Designing a minibinder against a Pseudomonadota phosphoesterase

Target phosphoesterase sequence: MGARGAARQGLTPSGRRGHTRKPGRHRLDSDRIGVISDTHGLLRPEALAALAGVGHILHGGDISDPAHLDRLARIAPLHAIRGNVDRGDWADALPETRTITLAGMQIYMIHDLKALDFDPAARGIDVVISGHSHAPRIAEEGGVLYLNPGAAGRRRFRLPITLAYLWAENGRPRAELHPLPV

Starting minibinder sequence, 70 residues: MLTIKEIKKKMSEMIKKGDVLLMVRGNYLFIILVDKNGGVDDIEKIPLTKEQKKYFEKVVKEYDKKKKKQ

The predicted pose of the binder on its target:
């Protein structure tokens, strides 16, 4: 009998902070989750074109116009949180944070990442989605994927106009930033 | 499920309202009405049969071609 060591599962090198990864070849559009944030009262047709065909949409807050929730929900099942500028009865009906399970991933949504006051990994969270900064970012820390899709609304500062895709690949969360052609 | 004729009527009605983007994604036709400020004014998401998908992929390509000539 030859000695065979047990294969180690799940060990990956730490990803580079802020590094964008290409999606896998075999993704169906409906297997992807669209992640959009900080639309600030402008829902761009280019954003809807990029989201067309996704299985779910997550909105990270700072919506400003409740009609845009209805429009996004026509594209795919929508899960949204309240951002800092969202006010009124419609905004009061949105949670400030949300935990949701999609494609086997435990996803935590919080508009301002600085308000995160627990260890997501200790709660079994796989993905943290945030907005607020308008700065697109993908980072992996402590086995948790941190995703800020950037801002998809009016151009502010000199930041790109972006959204993101999120999916599960071989039991692991993956993300990709998607600059809008604007 | 709408017929091809009914879908084309919805397209025509939206195009009469203003600038429209058309696309086929998965088994759906999306009709997006763009407002004068460059935002989205209205959306239709219409399920398509397999045969309708082939038809509307061609229609969208021809629509985009005509729009570029303008």

The site is largely helical, with target residues P45, L48, A49, A52 and I75 forming a nonpolar patch beside R71 and R74. The binder covers it with three strands: M23 and R25 lie on the first, F30, I32 and V34 on the second, and D41, D42, I43 and K45 on the third. In a binder loop, V40 makes a backbone-to-backbone hydrogen bond with target L43.

All structures and outcomes here are computed predictions, not measurements. Each mutant is a binder built from, and compared with, the best design so far, called the parent.

1. Problem: What happens to binding when the binder carries R25M+I43N? Solution: Predicted binding deteriorates sharply. In the parent, R25 rests against target A52, and I43 against target L48, R71 and I75. The mutant cannot be placed reliably. Polar asparagine may suit that nonpolar contact poorly, but either mutation could be responsible.

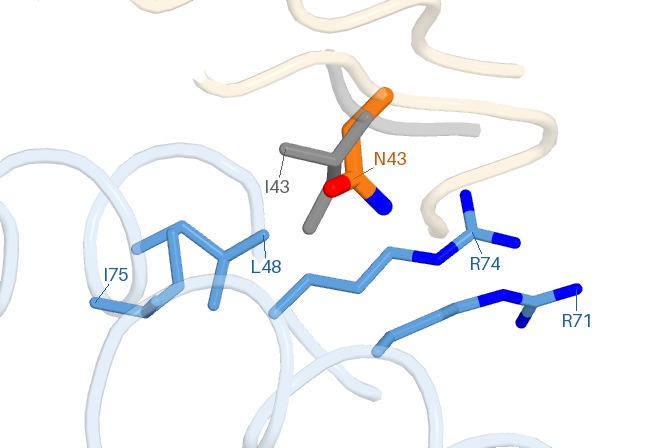
I43N laid onto the parent's pose near target L48, R71, R74 and I75, with the old side chain gray, the new one orange and target residues blue. Here and below, any dashes link polar atoms that lie close in one sampled model; some don't hold up in repeat predictions, and the text doesn't count them.

2. Problem: Is binding better after I43V, or not? Solution: Far better, by prediction, and this mutant becomes the parent. Valine keeps the packing against target L48 and R71 and the backbone hydrogen bond to R74, while trading contact with I75 for packing against R74. Being one carbon smaller, it may let the strand settle more comfortably.

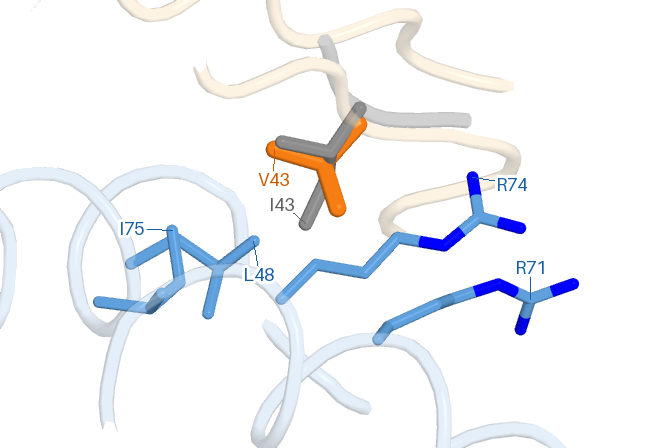
I43V beside target L48, R71, R74 and I75.

3. Problem: In which direction does R25H shift affinity? Solution: Downward; modelled affinity drops steeply. Histidine still touches target A52 and adds hydrogen bonds to its backbone and to target D29, while binder D42 gains a salt bridge with target R71. These gains do not explain the drop, though arginine's reach or charge may matter.

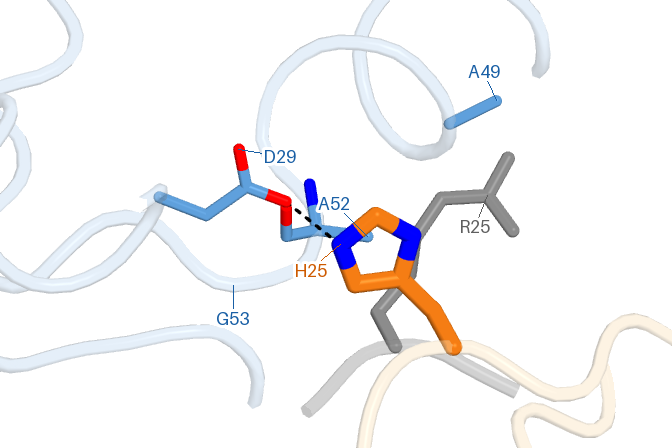
R25H beside target D29, A49, A52 and G53.

4. Problem: Suppose we introduce I32H+V40I+D41N; what happens to binding? Solution: Predicted binding decreases greatly, and no dependable pose emerges. In the parent, I32 and V40 both touch target L48, and D41 forms a backbone hydrogen bond with target R71. Added polarity at 32, bulk at 40 or lost charge at 41 could each contribute.

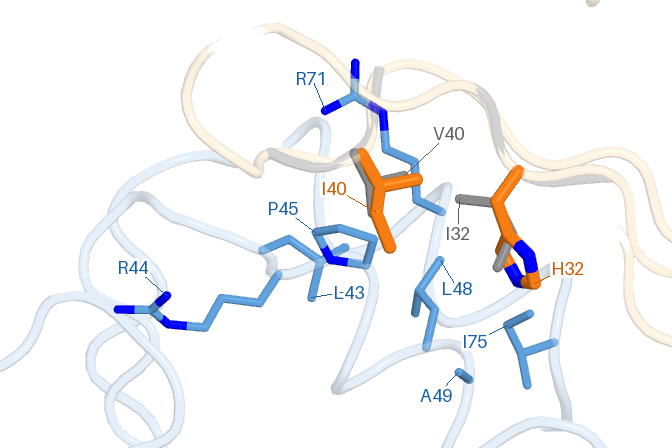
I32H+V40I laid onto the parent's pose near target L43, P45, L48 and R71.

5. Problem: What is the effect of V34F+G39Y+V40W on binding? Solution: Strongly negative in the prediction, with no convincing placement. The parent's V34 and V40 lie against target P45, and its G39 just brushes target L42, L43 and P45. Three aromatic rings may overcrowd this close approach.

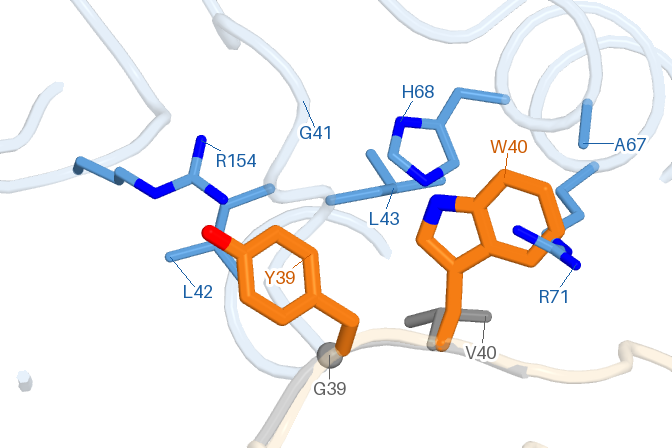
G39Y+V40W laid onto the parent's pose near target L42, L43, H68 and R71.

6. Problem: What happens to binding when the binder carries F30V+V43Q? Solution: Binding is expected to deteriorate badly, and the pose is uncertain. The mutant removes the ring that covers target A52 and I75 and puts an amide where valine meets target L48. Both changes plausibly weaken nonpolar packing.

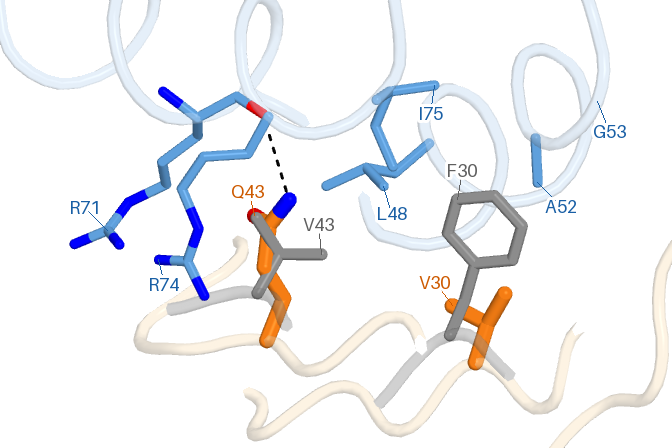
F30V+V43Q beside target L48, A52, R71, R74 and I75.

7. Problem: Is binding better after V43W, or not? Solution: No, it is predicted to be far worse. Tryptophan reaches target I75 but leaves R71. Binder M23 and I32 gain contact with target P45, while binder R25, F30 and V34 lose their packing against target A52, I75 and P45, respectively. The large ring seems to displace the sheet.

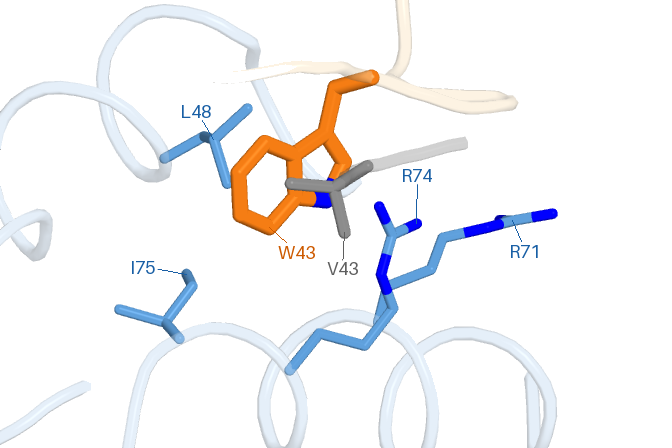
V43W beside target L48, R71, R74 and I75.

8. Problem: In which direction does M23V+G39V+V43F shift affinity? Solution: Downward; computed affinity falls a long way. Binder V23 touches target A49 but not A52, V39 meets target L42, and F43 exchanges target L48 for I75. Although binder I32 gains target A49, binder V40 loses both its packing and its backbone bond with target L43, suggesting a dislodged loop.

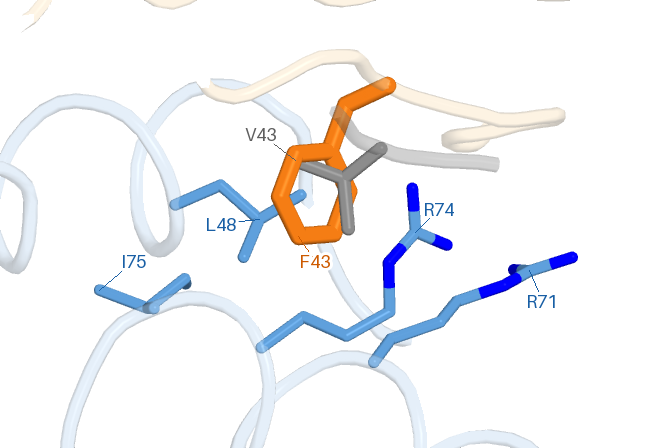
V43F beside target L48, R71, R74 and I75.

9. Problem: Suppose we introduce G39W+V40W; what happens to binding? Solution: Modelled binding decreases sharply, leaving no trustworthy pose. The parent's V40 nestles among target L43, P45, L48 and R71. Adjacent tryptophans probably need too much room, and losing glycine may restrict the loop's shape.

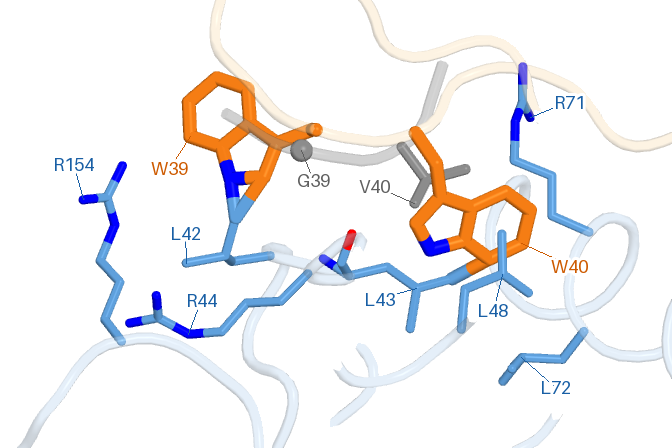
G39W+V40W beside target L42, L43, L48 and R71.

10. Problem: What is the effect of I32F+G38M+V43Q on binding? Solution: The predicted effect is strongly negative. Binder F32 adds contact with target I75, M38 only grazes the target, and Q43 hydrogen-bonds to the backbone of target R71 but leaves L48. Binder V40 loses its hold on target L43, and binder D42 its salt bridge with target R74. These losses apparently outweigh the gains.

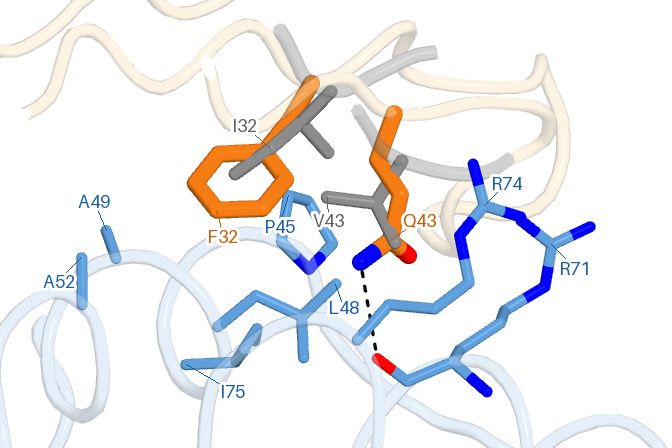
I32F+V43Q beside target L48, R71, R74 and I75.

11. Problem: What happens to binding when the binder carries L21M+F30Y? Solution: Predicted binding improves, and both mutations pass into the parent. On the first strand, M21 touches target P45 as leucine does, and binder I32 now reaches it too. Y30 preserves the packing against target A52 and I75 and adds a hydrogen bond to the backbone of target G53. Tyrosine's hydroxyl is a plausible cause, though neither mutation is tested alone.

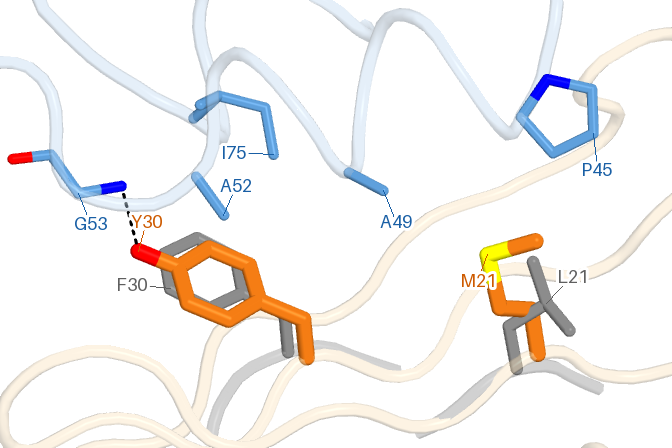
L21M+F30Y beside target P45, A52, G53 and I75.

12. Problem: Is binding better after R25F+V40S, or not? Solution: No, it is computed to be far worse, with no reliable placement. Small, polar serine probably cannot replace valine's packing against target L43, P45 and L48, while phenylalanine removes the flexible, charged side chain beside target A52.

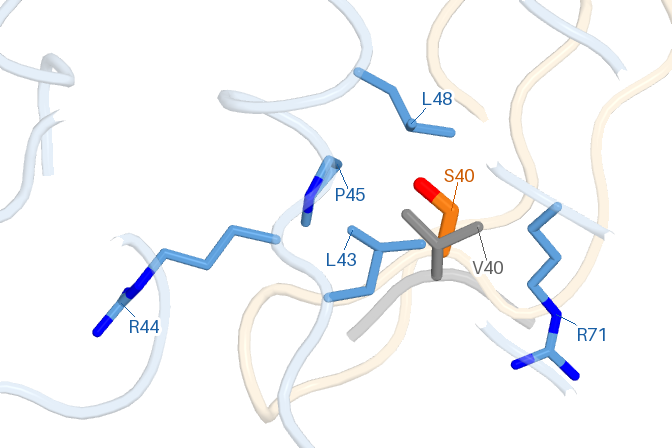
V40S laid onto the parent's pose near target L43, P45, L48 and R71.

13. Problem: In which direction does G39K+V43Y shift affinity? Solution: Downward; predicted affinity drops heavily, and the pose is unresolved. Tyrosine may be too large for valine's place among target L48, R71 and R74, and lysine may disturb the binder loop near target L42.

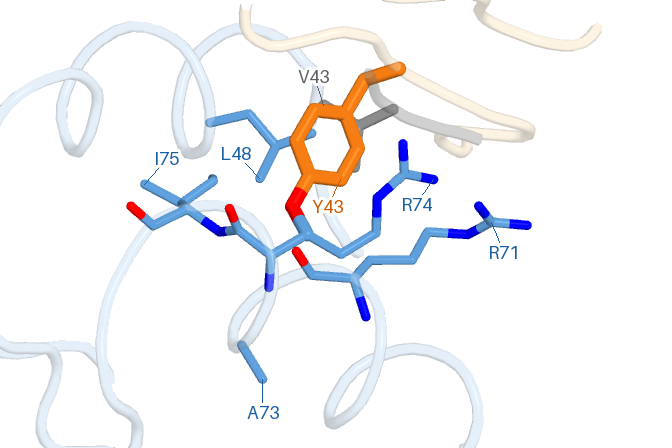
V43Y beside target L48, R71, R74 and I75.

14. Problem: Suppose we introduce M23L+D64N+K66E; what happens to binding? Solution: Predicted binding increases, making this mutant the parent. L23 retains methionine's contact with target A49, and nearby binder R25 gains a hydrogen bond to the backbone of target A52. Positions 64 and 66, in the binder's second helix, make no lasting target contact before or after. Leucine may help position R25, but its contribution is not isolated.

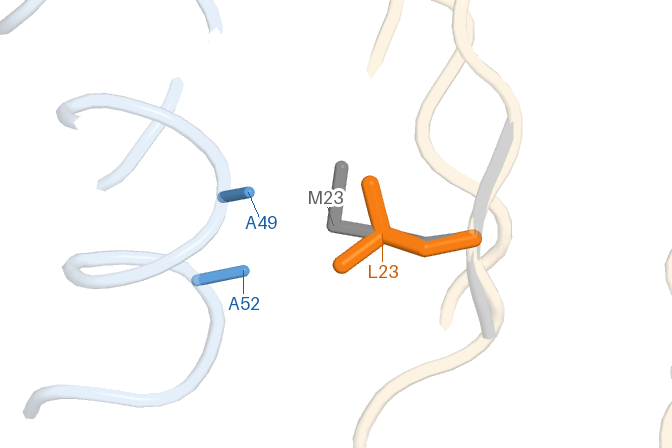
M23L beside target A49 and A52.

15. Problem: What is the effect of M21V+R25Y on binding? Solution: Strongly negative as modelled, with no credible pose. Tyrosine is unlikely to reproduce arginine's hydrogen bonds to the backbone of target A49 and A52, and valine may be too short to reach target P45.

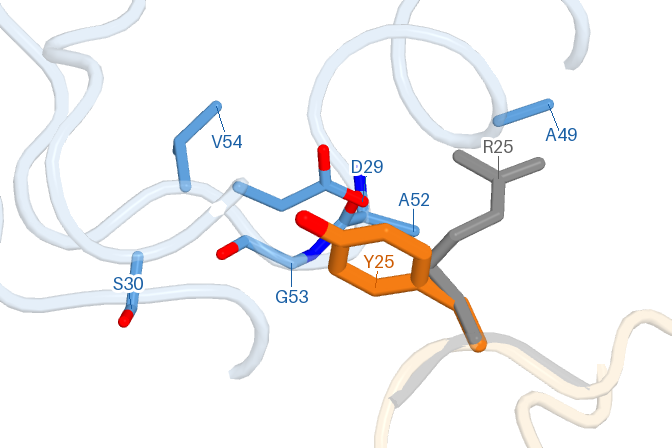
R25Y laid onto the parent's pose near target D29, A49, A52 and G53.

16. Problem: What happens to binding when the binder carries L23W+R25V+G38Y? Solution: Expected binding deteriorates severely, and the placement is doubtful. Valine's side chain cannot make arginine's hydrogen bonds, tryptophan may crowd target A49, and tyrosine adds bulk where glycine skims target L42, R44 and P45.

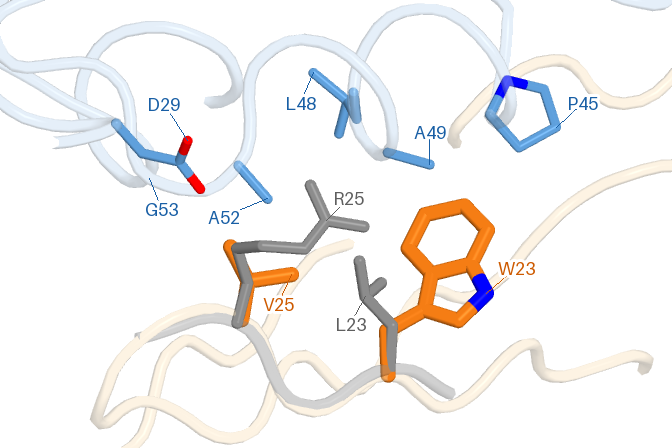
L23W+R25V laid onto the parent's pose near target P45, L48, A49 and A52.

17. Problem: Is binding better after L23D+I32L+V40A, or not? Solution: No, the prediction is far worse and gives no dependable pose. Aspartate brings charge to a nonpolar contact with target A49, leucine changes the shape facing target P45 and L48, and alanine shrinks the side chain beside target L43. Any of these could be costly.

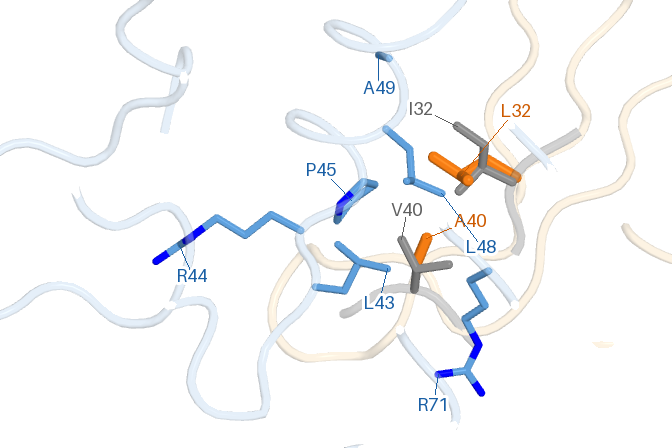
I32L+V40A laid onto the parent's pose near target L43, P45, L48 and R71.

The best design is mutant 14, which carries L21M+M23L+F30Y+I43V+D64N+K66E. Its interface is confidently modelled, and its predicted binding is far better than the starting design's.

Final sequence: MLTIKEIKKKMSEMIKKGDVMLLVRGNYLYIILVDKNGGVDDVEKIPLTKEQKKYFEKVVKEYNKEKKKQ

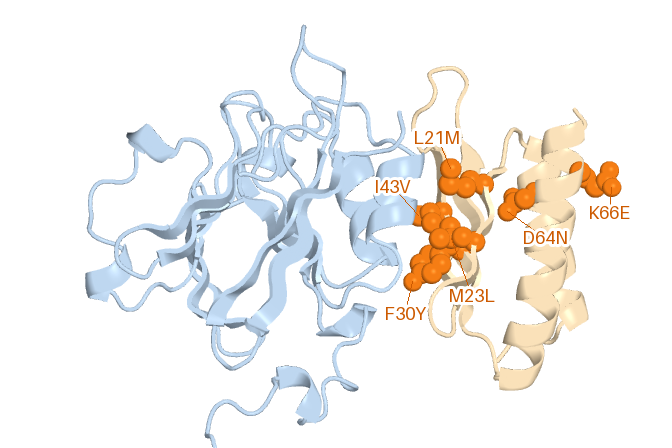
The final complex, with the target pale blue, the binder pale orange and side chains that differ from the start as orange spheres.

The predictions favor a sheet presenting moderately sized nonpolar side chains: binder M21, I32 and V34 over target P45, I32 also against target L48, and L23 against target A49. At binder position 43, single mutations show a clear preference for valine over isoleucine and tryptophan. At position 30, the favored designs keep an aromatic ring over target A52 and I75, with tyrosine also bonding to target G53.

Around this core, they favor binder R25, which hydrogen-bonds to the target backbone at A49 and A52 and fares far better than histidine. The best model also retains binder V40, backbone-bonded to target L43; binder D41 and D42, in salt bridges with target R71 and R74; and binder K45, against target I75.

The predictions argue against bulk at binder position 43 and against replacing R25. They also discourage enlarging the binder loop at 38 to 40, shrinking V40 or putting polar groups in the nonpolar core, although that evidence comes only from combined mutations.